A tutorial on redesigning a minibinder, one round at a time

The target is a DUF982 domain-containing protein from Mesorhizobium.
Target sequence: MLRVPQSQFLGPEDLAICQRVFDQICADAMLDRDSTDSQALALTVLTFFQRGAVDHDELLAAVLSRLEEFTKPRGEN
Starting binder sequence: MSEEERERRRRILRQRLSFALWILRHLKEQYKEEFGGDDEAVRRAISRQANEFIEYLRENADDVDEDLLEEFREKVENL

Predicted starting complex, target first:
């Protein structure tokens, strides 16, 4: 019995959105694309996309909010 | 199209393909869980997704470097 997971398939446009968000954050945060931090960022981008943040602006905001939590324990200005 | 613009497009394509390869590597791990360890089904799913991305790039870009697409396809086969 062959089953195809519905939530695991990314179309080519979905990959392009993830890539643009990743590149923008790496540029803004001055992250080396080959660093361990950038790899963790890429996984974060994919995870939020798979959880439903499928719009470019929505995905970017979600990932940035996660990064702010990591660097600020209480989310202060 | 200028030589500078062509070089820039080629660098952008390399970056897009490198990111796509990284994503496919992680999706492979997720598919292993979904397909119950059927390695052949996982490879077919990954190859299909890579080929769809290649076709998307060919259809949505004016000038796509075929040598880079071939390199990407080979790297996907070796995941």
């Amino acid at each position: 019995m062959l089953r195809v997971p519905q939530s695991q398939f990314l179309g080519p446009e979905d990959l392009a959105i993830c890539q643009r968000v990743f590149d923008q954050i790496c540029a803004d945060a001055m992250l080396d694309r080959d660093s361990t931090d950038s790899q963790a960022l890429a996984l974060t981008v994919l995870t939020f996309f798979q959880r439903g943040a499928v719009d470019h602006d929505e995905l970017l905001a979600a990932v940035l909010s996660r990064l702010e939590e990591f660097t600020k324990p209480r989310g202060e200005n | 199209m200028s030589e500078e613009e062509r070089e820039r497009r080629r660098r952008i394509l390399r970056q897009r393909l490198s990111f796509a390869l990284w994503i496919l590597r992680h999706l492979k791990e997720q598919y292993k869980e979904e397909f119950g360890g059927d390695d052949e089904a996982v490879r077919r799913a990954i190859s299909r997704q890579a080929n769809e991305f290649i076709e998307y790039l060919r259809e949505n870009a004016d000038d796509v470097d075929e040598d880079l697409l071939e390199e990407f396809r080979e790297k996907v086969e070796n995941l």
The structures and the changes in binding described here are all computed predictions; none was measured.

Problem 1: Each round mutates the best design so far, called the parent. Here the parent is the starting binder, and the mutations are R16L/F53Y. R16, on the binder's first helix, rests against target Q19; F53, on its second, sits against target P12 and L15. Predict the outcome for complex formation with the target.

Solution: Complex formation is predicted to be disfavoured, so the parent stays. The model gives no reliable placement for either new side chain, so there are no new contacts to read. Tyrosine's added hydroxyl may suit the greasy spot near L15 poorly, but the two mutations can't be separated.

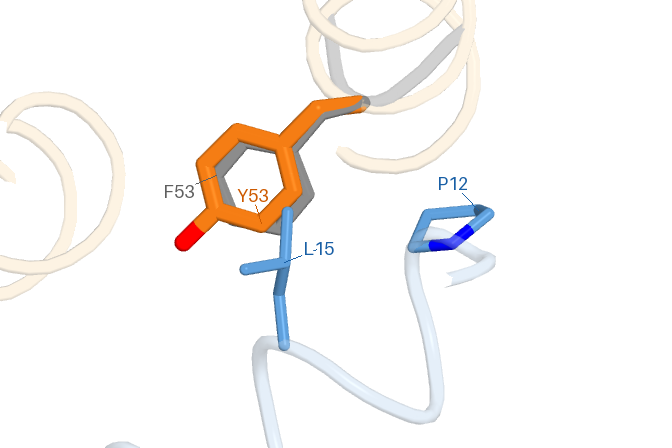
F53Y laid onto the earlier design's pose, with the old side chain in gray, the new one in orange and target residues P12 and L15 in blue. These views use one predicted model apiece and draw its polar contacts as dashes; the description keeps to bonds found in a majority of the models.

Problem 2: The mutations are R16K/W22I, both on the first helix. R16 touches target Q19, while W22 covers target Q39, A42 and L43. If they were made, would you call the result a stronger or weaker binder?

Solution: Stronger, by prediction, and both mutations carry forward. K16 keeps Q19, and I22 keeps Q39 and A42 but gives up L43. Elsewhere, binder E52 gains target F9 and Y56 gains L15, while I23, L27 and F53 each lose a contact. With gains and losses this mixed, the contacts don't explain the improvement.

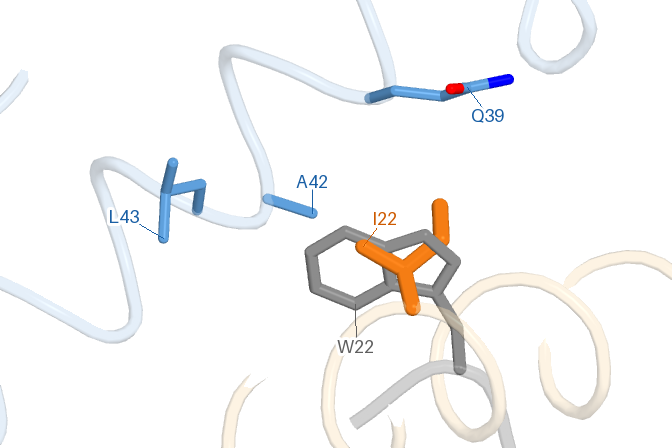
W22I beside target residues Q39, A42 and L43.

Problem 3: The mutation is L27W. L27, on the first helix, makes only light contact with target L10, L46 and Q50. Hypothetically, would this make the binder worse at binding the target or better?

Solution: Much worse, the model predicts, and the parent is kept. No dependable pose emerges for W27. Since this is the only mutation, the loss belongs to it; tryptophan is probably too bulky for the space leucine fills.

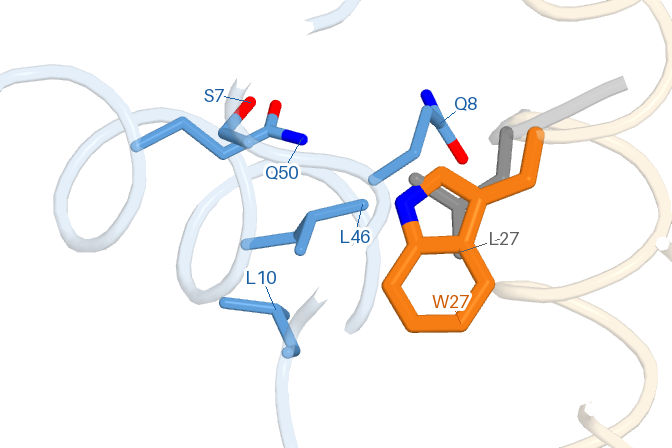
L27W beside target residues S7, Q8, L10, L46 and Q50.

Problem 4: The mutations are L27I/Y31M/E52F. L27 lightly touches target L10, L46 and Q50. Y31, also on the first helix, lies on target Q8 and its side chain hydrogen-bonds to Q8's backbone. E52, on the second helix, meets target F9, G11 and P12. For this variant, indicate the direction of any change in binding.

Solution: Downward: binding is predicted to deteriorate, and the parent stands. I27 sits more firmly on L10, but M31 has only a light touch on F9, and F52 only a light one on P12. Methionine cannot replace tyrosine's hydrogen bond, which may be part of the cost, though three mutations came together.

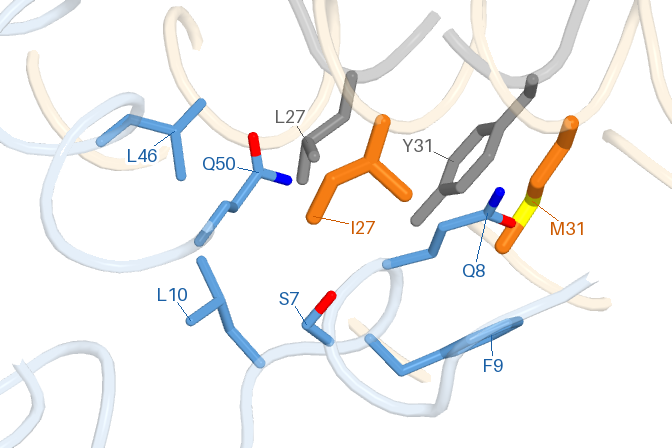
L27I and Y31M beside target residues S7, Q8, F9, L10, L46 and Q50.

Problem 5: The mutation is Q15F. Q15, on the first helix, lies against target R33. Predict the outcome for complex formation.

Solution: Complex formation is predicted to be strongly disfavoured, and Q15 remains. The model finds no trustworthy position for F15. A likely reason is that phenylalanine gives up glutamine's polar group beside a charged arginine.

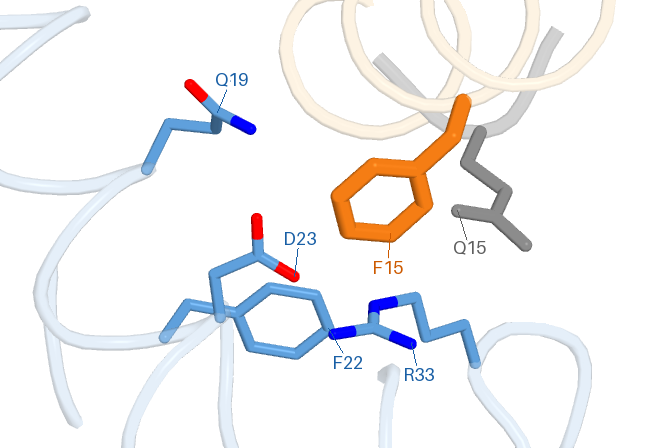
Q15F beside target residues Q19, F22, D23 and R33.

Problem 6: The mutations are R48Y/Q49N/F53R, all on the second helix. R48 covers target F9. Q49 touches target F9 and L10, and its side chain hydrogen-bonds to L10's backbone. F53 rests on target L15. Would you call the result a stronger or weaker binder?

Solution: Weaker, by prediction, so the parent is unchanged. Y48 still covers F9, but N49 loses the hydrogen bond and most of its contact. R53 stays on L15 and gains a hydrogen bond to target Q19. Putting a positive charge against a leucine may outweigh that gain, but the trio hides each mutation's share.

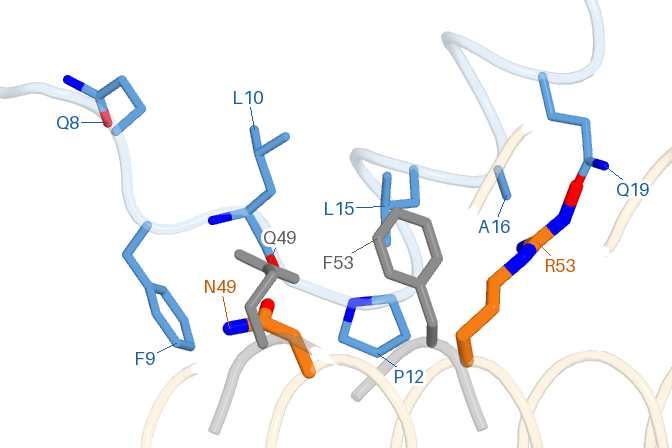
Q49N and F53R beside target residues Q8, F9, L10, P12, L15, A16 and Q19.

Problem 7: The mutation is H26R. H26, on the first helix, touches target L43. Would this make the binder worse at binding the target or better?

Solution: Better, the model predicts, and R26 joins the parent. It reaches both L43 and L46, while I22 regains L43 and L27 regains L10. Arginine's longer side chain plausibly covers more of this surface.

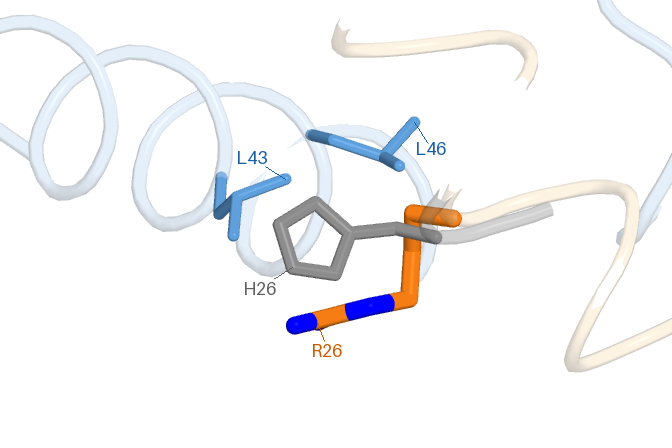
H26R beside target residues L43 and L46.

Problem 8: The mutation is E34Q. E34, near the end of the first helix, has only a faint contact with target Q8. Indicate the direction of any change in binding.

Solution: No clear change is predicted, and E34 is retained. Q34 touches Q8 just as faintly. Binder R48 and Q49 lose contacts with target F9 and L10, yet the ranking hardly moves. Removing a charge probably matters little where the side chain is so loosely engaged.

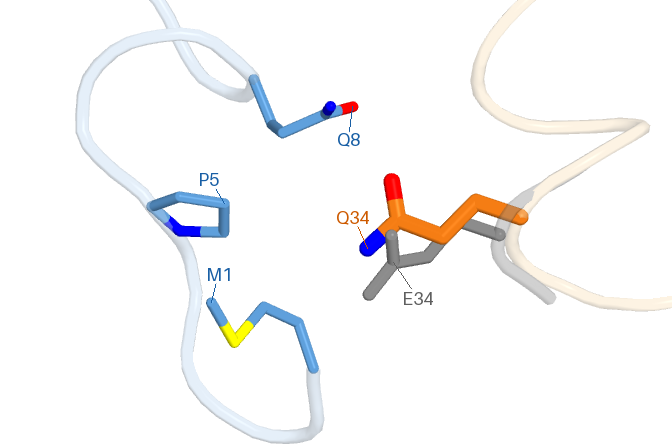
E34Q beside target residues M1, P5 and Q8.

Problem 9: The mutations are I22N/R26F/R48W. On the first helix, I22 lies on target Q39, A42 and L43, and R26 on L43 and L46. On the second, R48 covers target F9. Predict the outcome for complex formation.

Solution: Complex formation is predicted to be strongly disfavoured, and the parent stays. F26 adds A42 to its contacts and W48 adds target L2, but N22 keeps only faint contact with Q39 and A42. A polar asparagine in a hydrophobic role is a plausible culprit, though not an isolated one.

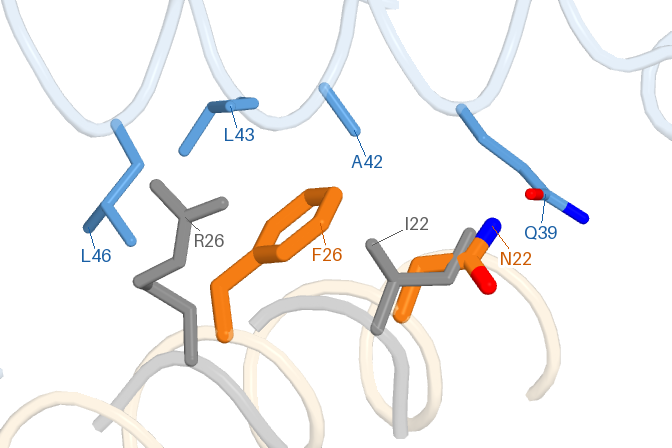
R26F and I22N beside target residues Q39, A42, L43 and L46.

Problem 10: The mutations are Q30S/Y31T/E52Y. Q30, on the first helix, hydrogen-bonds to target Q50. Its neighbour Y31 contacts target Q8 and hydrogen-bonds to that residue's backbone. E52, on the second helix, sits on target F9. Would the result be a stronger or weaker binder?

Solution: Much weaker, by prediction, so none of the three is kept. The model is unsure where any new side chain goes. Serine and threonine are short, and may not reach the partners that Q30 and Y31 had.

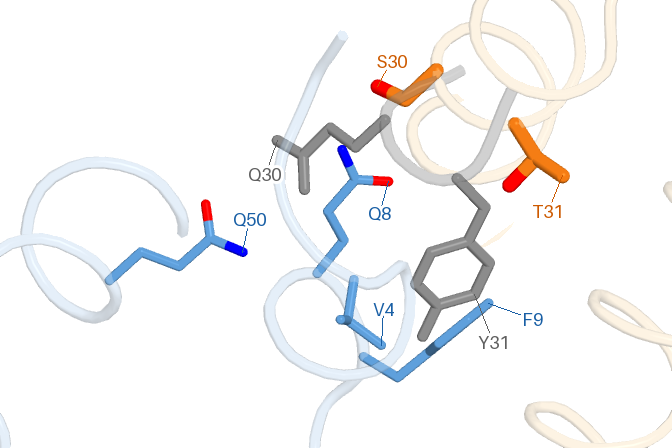
Y31T and Q30S beside target residues V4, Q8, F9 and Q50.

Problem 11: The mutations are K16D/R44Q/Y56R. K16, on the first helix, rests on target Q19. On the second, R44 has no steady target contact and Y56 covers target P12 and A16. Would this make the binder worse or better?

Solution: Neither; the prediction is about level, and the parent is kept. D16 stays on Q19, though near the like charge of target D23, and R56 still covers P12 and A16. Preserved contacts may account for the small net effect, but opposing effects could also be cancelling.

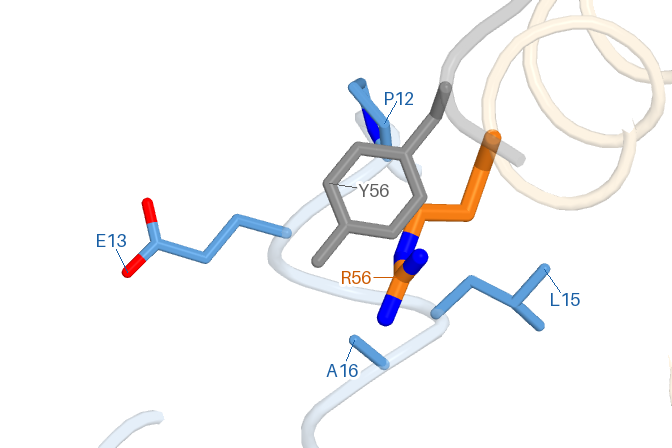
Y56R beside target residues P12, E13, L15 and A16.

Problem 12: The mutations are F19Y/R26E/R44Y. F19, at the centre of the first helix's contacts, meets target C18, Q19, F22 and A42. R26 covers target L43 and L46, and R44 has no steady contact. Indicate the direction of any change in binding.

Solution: Sharply downward, according to the prediction, and the parent survives. Y19 and E26 keep their predecessors' contacts, Y44 still has none, and only I22's contact with Q39 disappears. The contacts therefore don't explain so large a loss. Tyrosine's extra hydroxyl among largely nonpolar neighbours is one possibility.

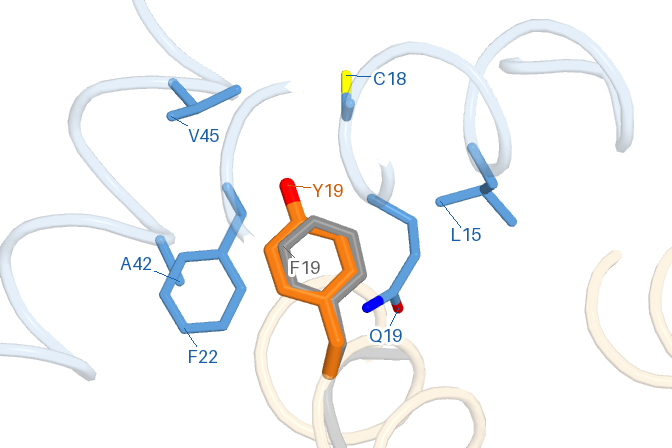
F19Y beside target residues L15, C18, Q19, F22, A42 and V45.

Problem 13: The mutations are Q15Y/E34I/F53I. Q15 lies on target R33, E34 faintly touches target Q8, and F53, on the second helix, rests on target L15. Predict the outcome for complex formation.

Solution: Complex formation is predicted to be strongly disfavoured, leaving the parent in place. Y15 stays on R33, I53 stays on L15, and I34 even gains target P5. Binder L27 and Q49 both lose L10. Those losses look too small to explain the result, and the trio can't be untangled.

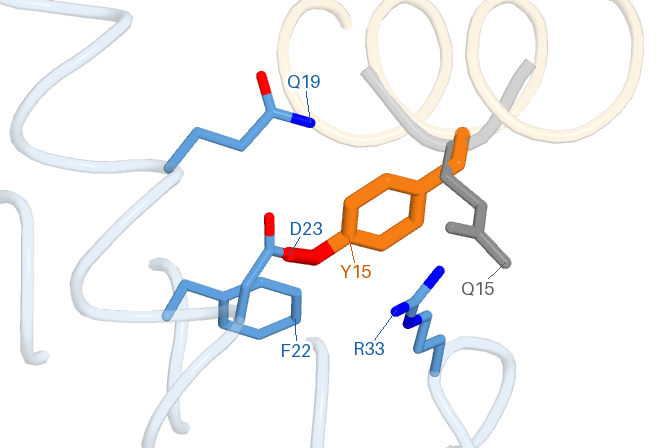
Q15Y beside target residues Q19, F22, D23 and R33.

Problem 14: The mutation is Q15L, at the first-helix position facing target R33. Would you call the result a stronger or weaker binder?

Solution: Much weaker, by prediction, so Q15 stays. L15 gets no confident placement. Leucine, like phenylalanine, lacks glutamine's polar group, which again may matter beside arginine.

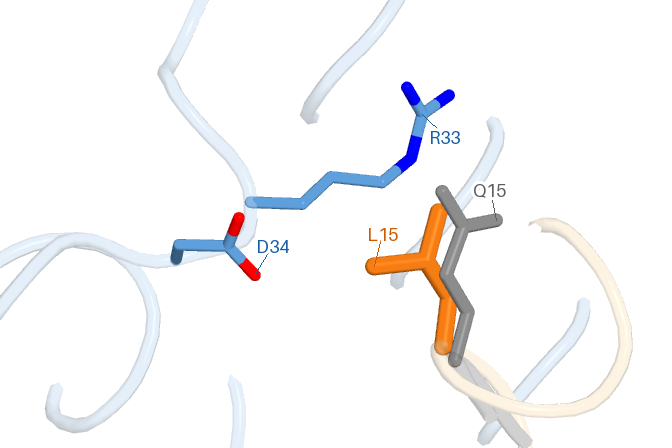
Q15L beside target residues R33 and D34.

Problem 15: The mutation is F19R. F19 meets target C18, Q19, F22 and A42 from the first helix. Would this make the binder worse or better?

Solution: Much worse, the model predicts, and F19 is kept. R19's position cannot be trusted, but the loss is its alone. A charged chain is probably a poor stand-in for an aromatic ring among mostly nonpolar neighbours.

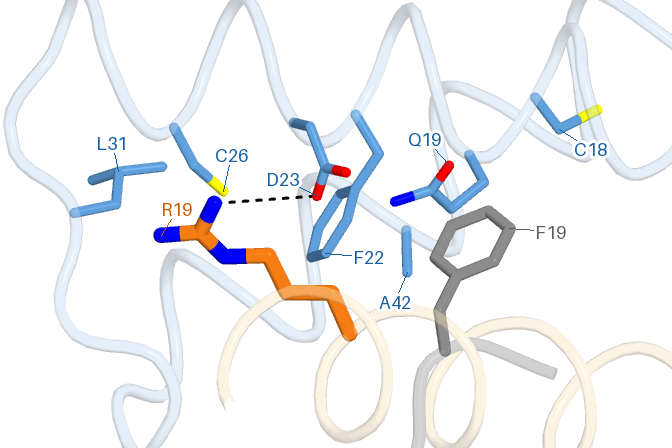
F19R beside target residues C18, Q19, F22, D23, C26, L31 and A42.

Problem 16: The mutations are R26Y/R48E. R26 covers target L43 and L46 from the first helix; R48 covers target F9 from the second. Indicate the direction of any change in binding.

Solution: Downward, by prediction, and the parent holds. Y26 keeps both leucines, and its side chain gains a hydrogen bond to the backbone of target Q39. E48, however, loses its steady contact, I22 loses L43 and Q49 loses L10. These losses may outweigh the new bond.

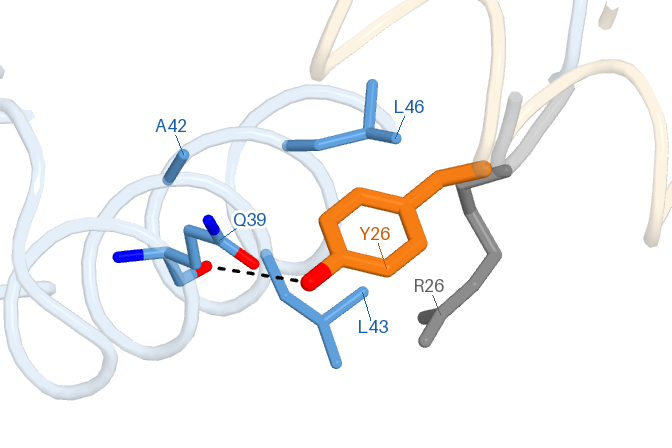
R26Y beside target residues Q39, A42, L43 and L46.

Problem 17: The mutations are R26L/E34K, both on the first helix. R26 covers target L43 and L46; E34 barely meets target Q8. Predict the outcome for complex formation.

Solution: Complex formation is predicted to be about as favourable as before, so the parent is retained. L26 covers A42, L43 and L46, and K34 sits more firmly on Q8, but F19 loses A42 and I22 loses Q39 and L43. Gains and losses may roughly balance.

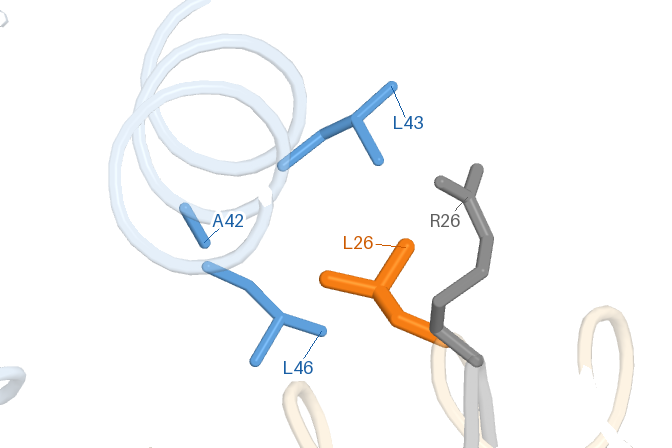
R26L beside target residues A42, L43 and L46.

Problem 18: The mutations are K16S/F19L/Y56V. K16 rests on target Q19, F19 meets C18, Q19, F22 and A42, and Y56, on the second helix, covers P12 and A16. Would the result be a stronger or weaker binder?

Solution: Much weaker, by prediction, and all three are dropped. None of the new side chains is placed reliably. Each is smaller than the one it replaces, so lost coverage is a reasonable guess, with no way to apportion it.

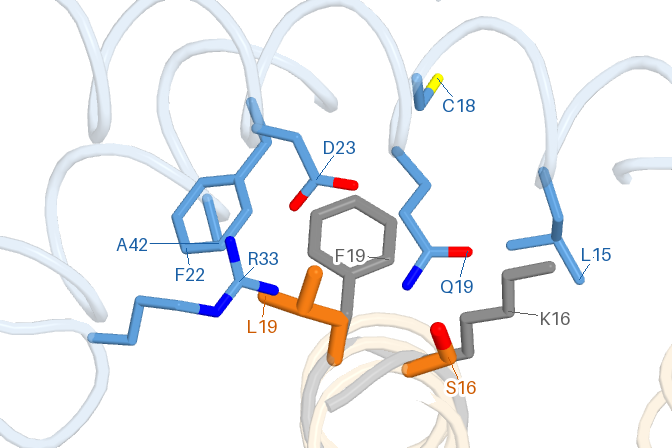
F19L and K16S, laid onto the earlier design's pose, beside target residues L15, C18, Q19, F22, D23, R33 and A42.

Problem 19: The mutations are M1P/E34L/Q49M. M1 has no steady target contact, and E34 only grazes target Q8. Q49, on the second helix, touches target F9 and L10 and hydrogen-bonds to L10's backbone. Would this make the binder worse or better?

Solution: Better, the model predicts, and all three mutations are adopted. P1 still touches nothing steadily, L34 settles on Q8, and M49 keeps L10 but loses F9 and the hydrogen bond. Binder Y31 and F35 both gain F9. Extra nonpolar contact may compensate for the lost bond, though no single mutation earns the credit.

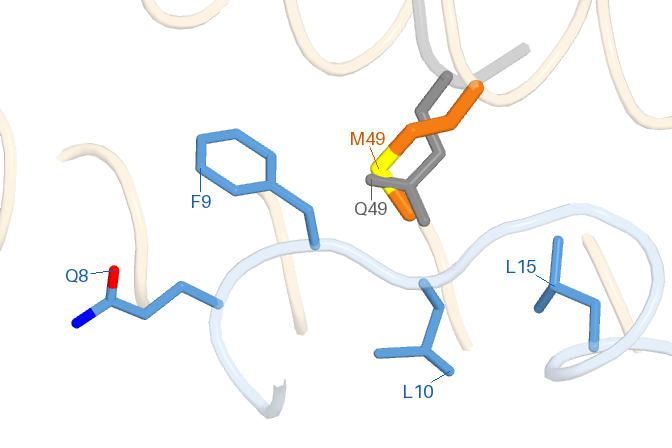
Q49M beside target residues Q8, F9, L10 and L15.

That last variant is the best overall, and is predicted to bind far better than the start. It carries M1P/R16K/W22I/H26R/E34L/Q49M.
Final binder sequence: PSEEERERRRRILRQKLSFALIILRRLKEQYKELFGGDDEAVRRAISRMANEFIEYLRENADDVDEDLLEEFREKVENL

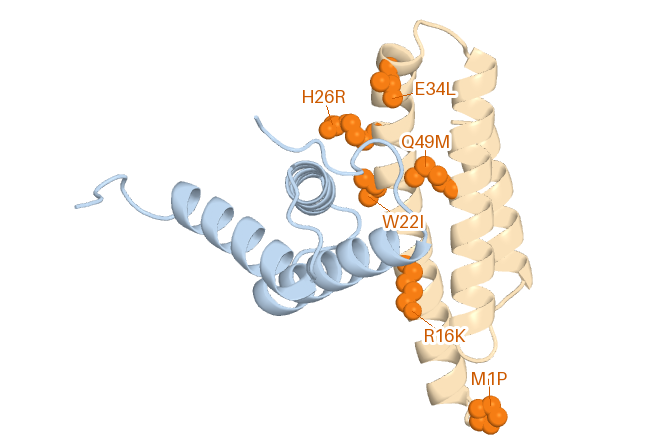
The whole final complex, with the target in pale blue, the binder in pale orange and the side chains that differ from the start as orange spheres.

What does this target want from a binder? The predictions favour glutamine at 15, beside target R33: F and L each fail badly alone, and Y fails in a group. They favour phenylalanine at 19, against C18, Q19, F22 and A42; arginine alone is very costly, and Y and L appear only in losing groups. Position 27 favours leucine over bulky tryptophan.

Other lessons are less certain because mutations came together. Isoleucine at 22 arrives in a winning pair, while asparagine appears in a losing trio. Phenylalanine at 53 outlasts Y, R and I, and tyrosine at 31, with its hydrogen bond to Q8's backbone, outlasts M and T. At 26, arginine improves on histidine by itself, and leucine looks tolerable. Position 34 is forgiving, with little change for Q alone.

So the predictions favour a snug, largely nonpolar first helix with polar side chains kept at 15, 30 and 31. They advise against charge at 19, excess bulk at 27, and trusting a contact list alone.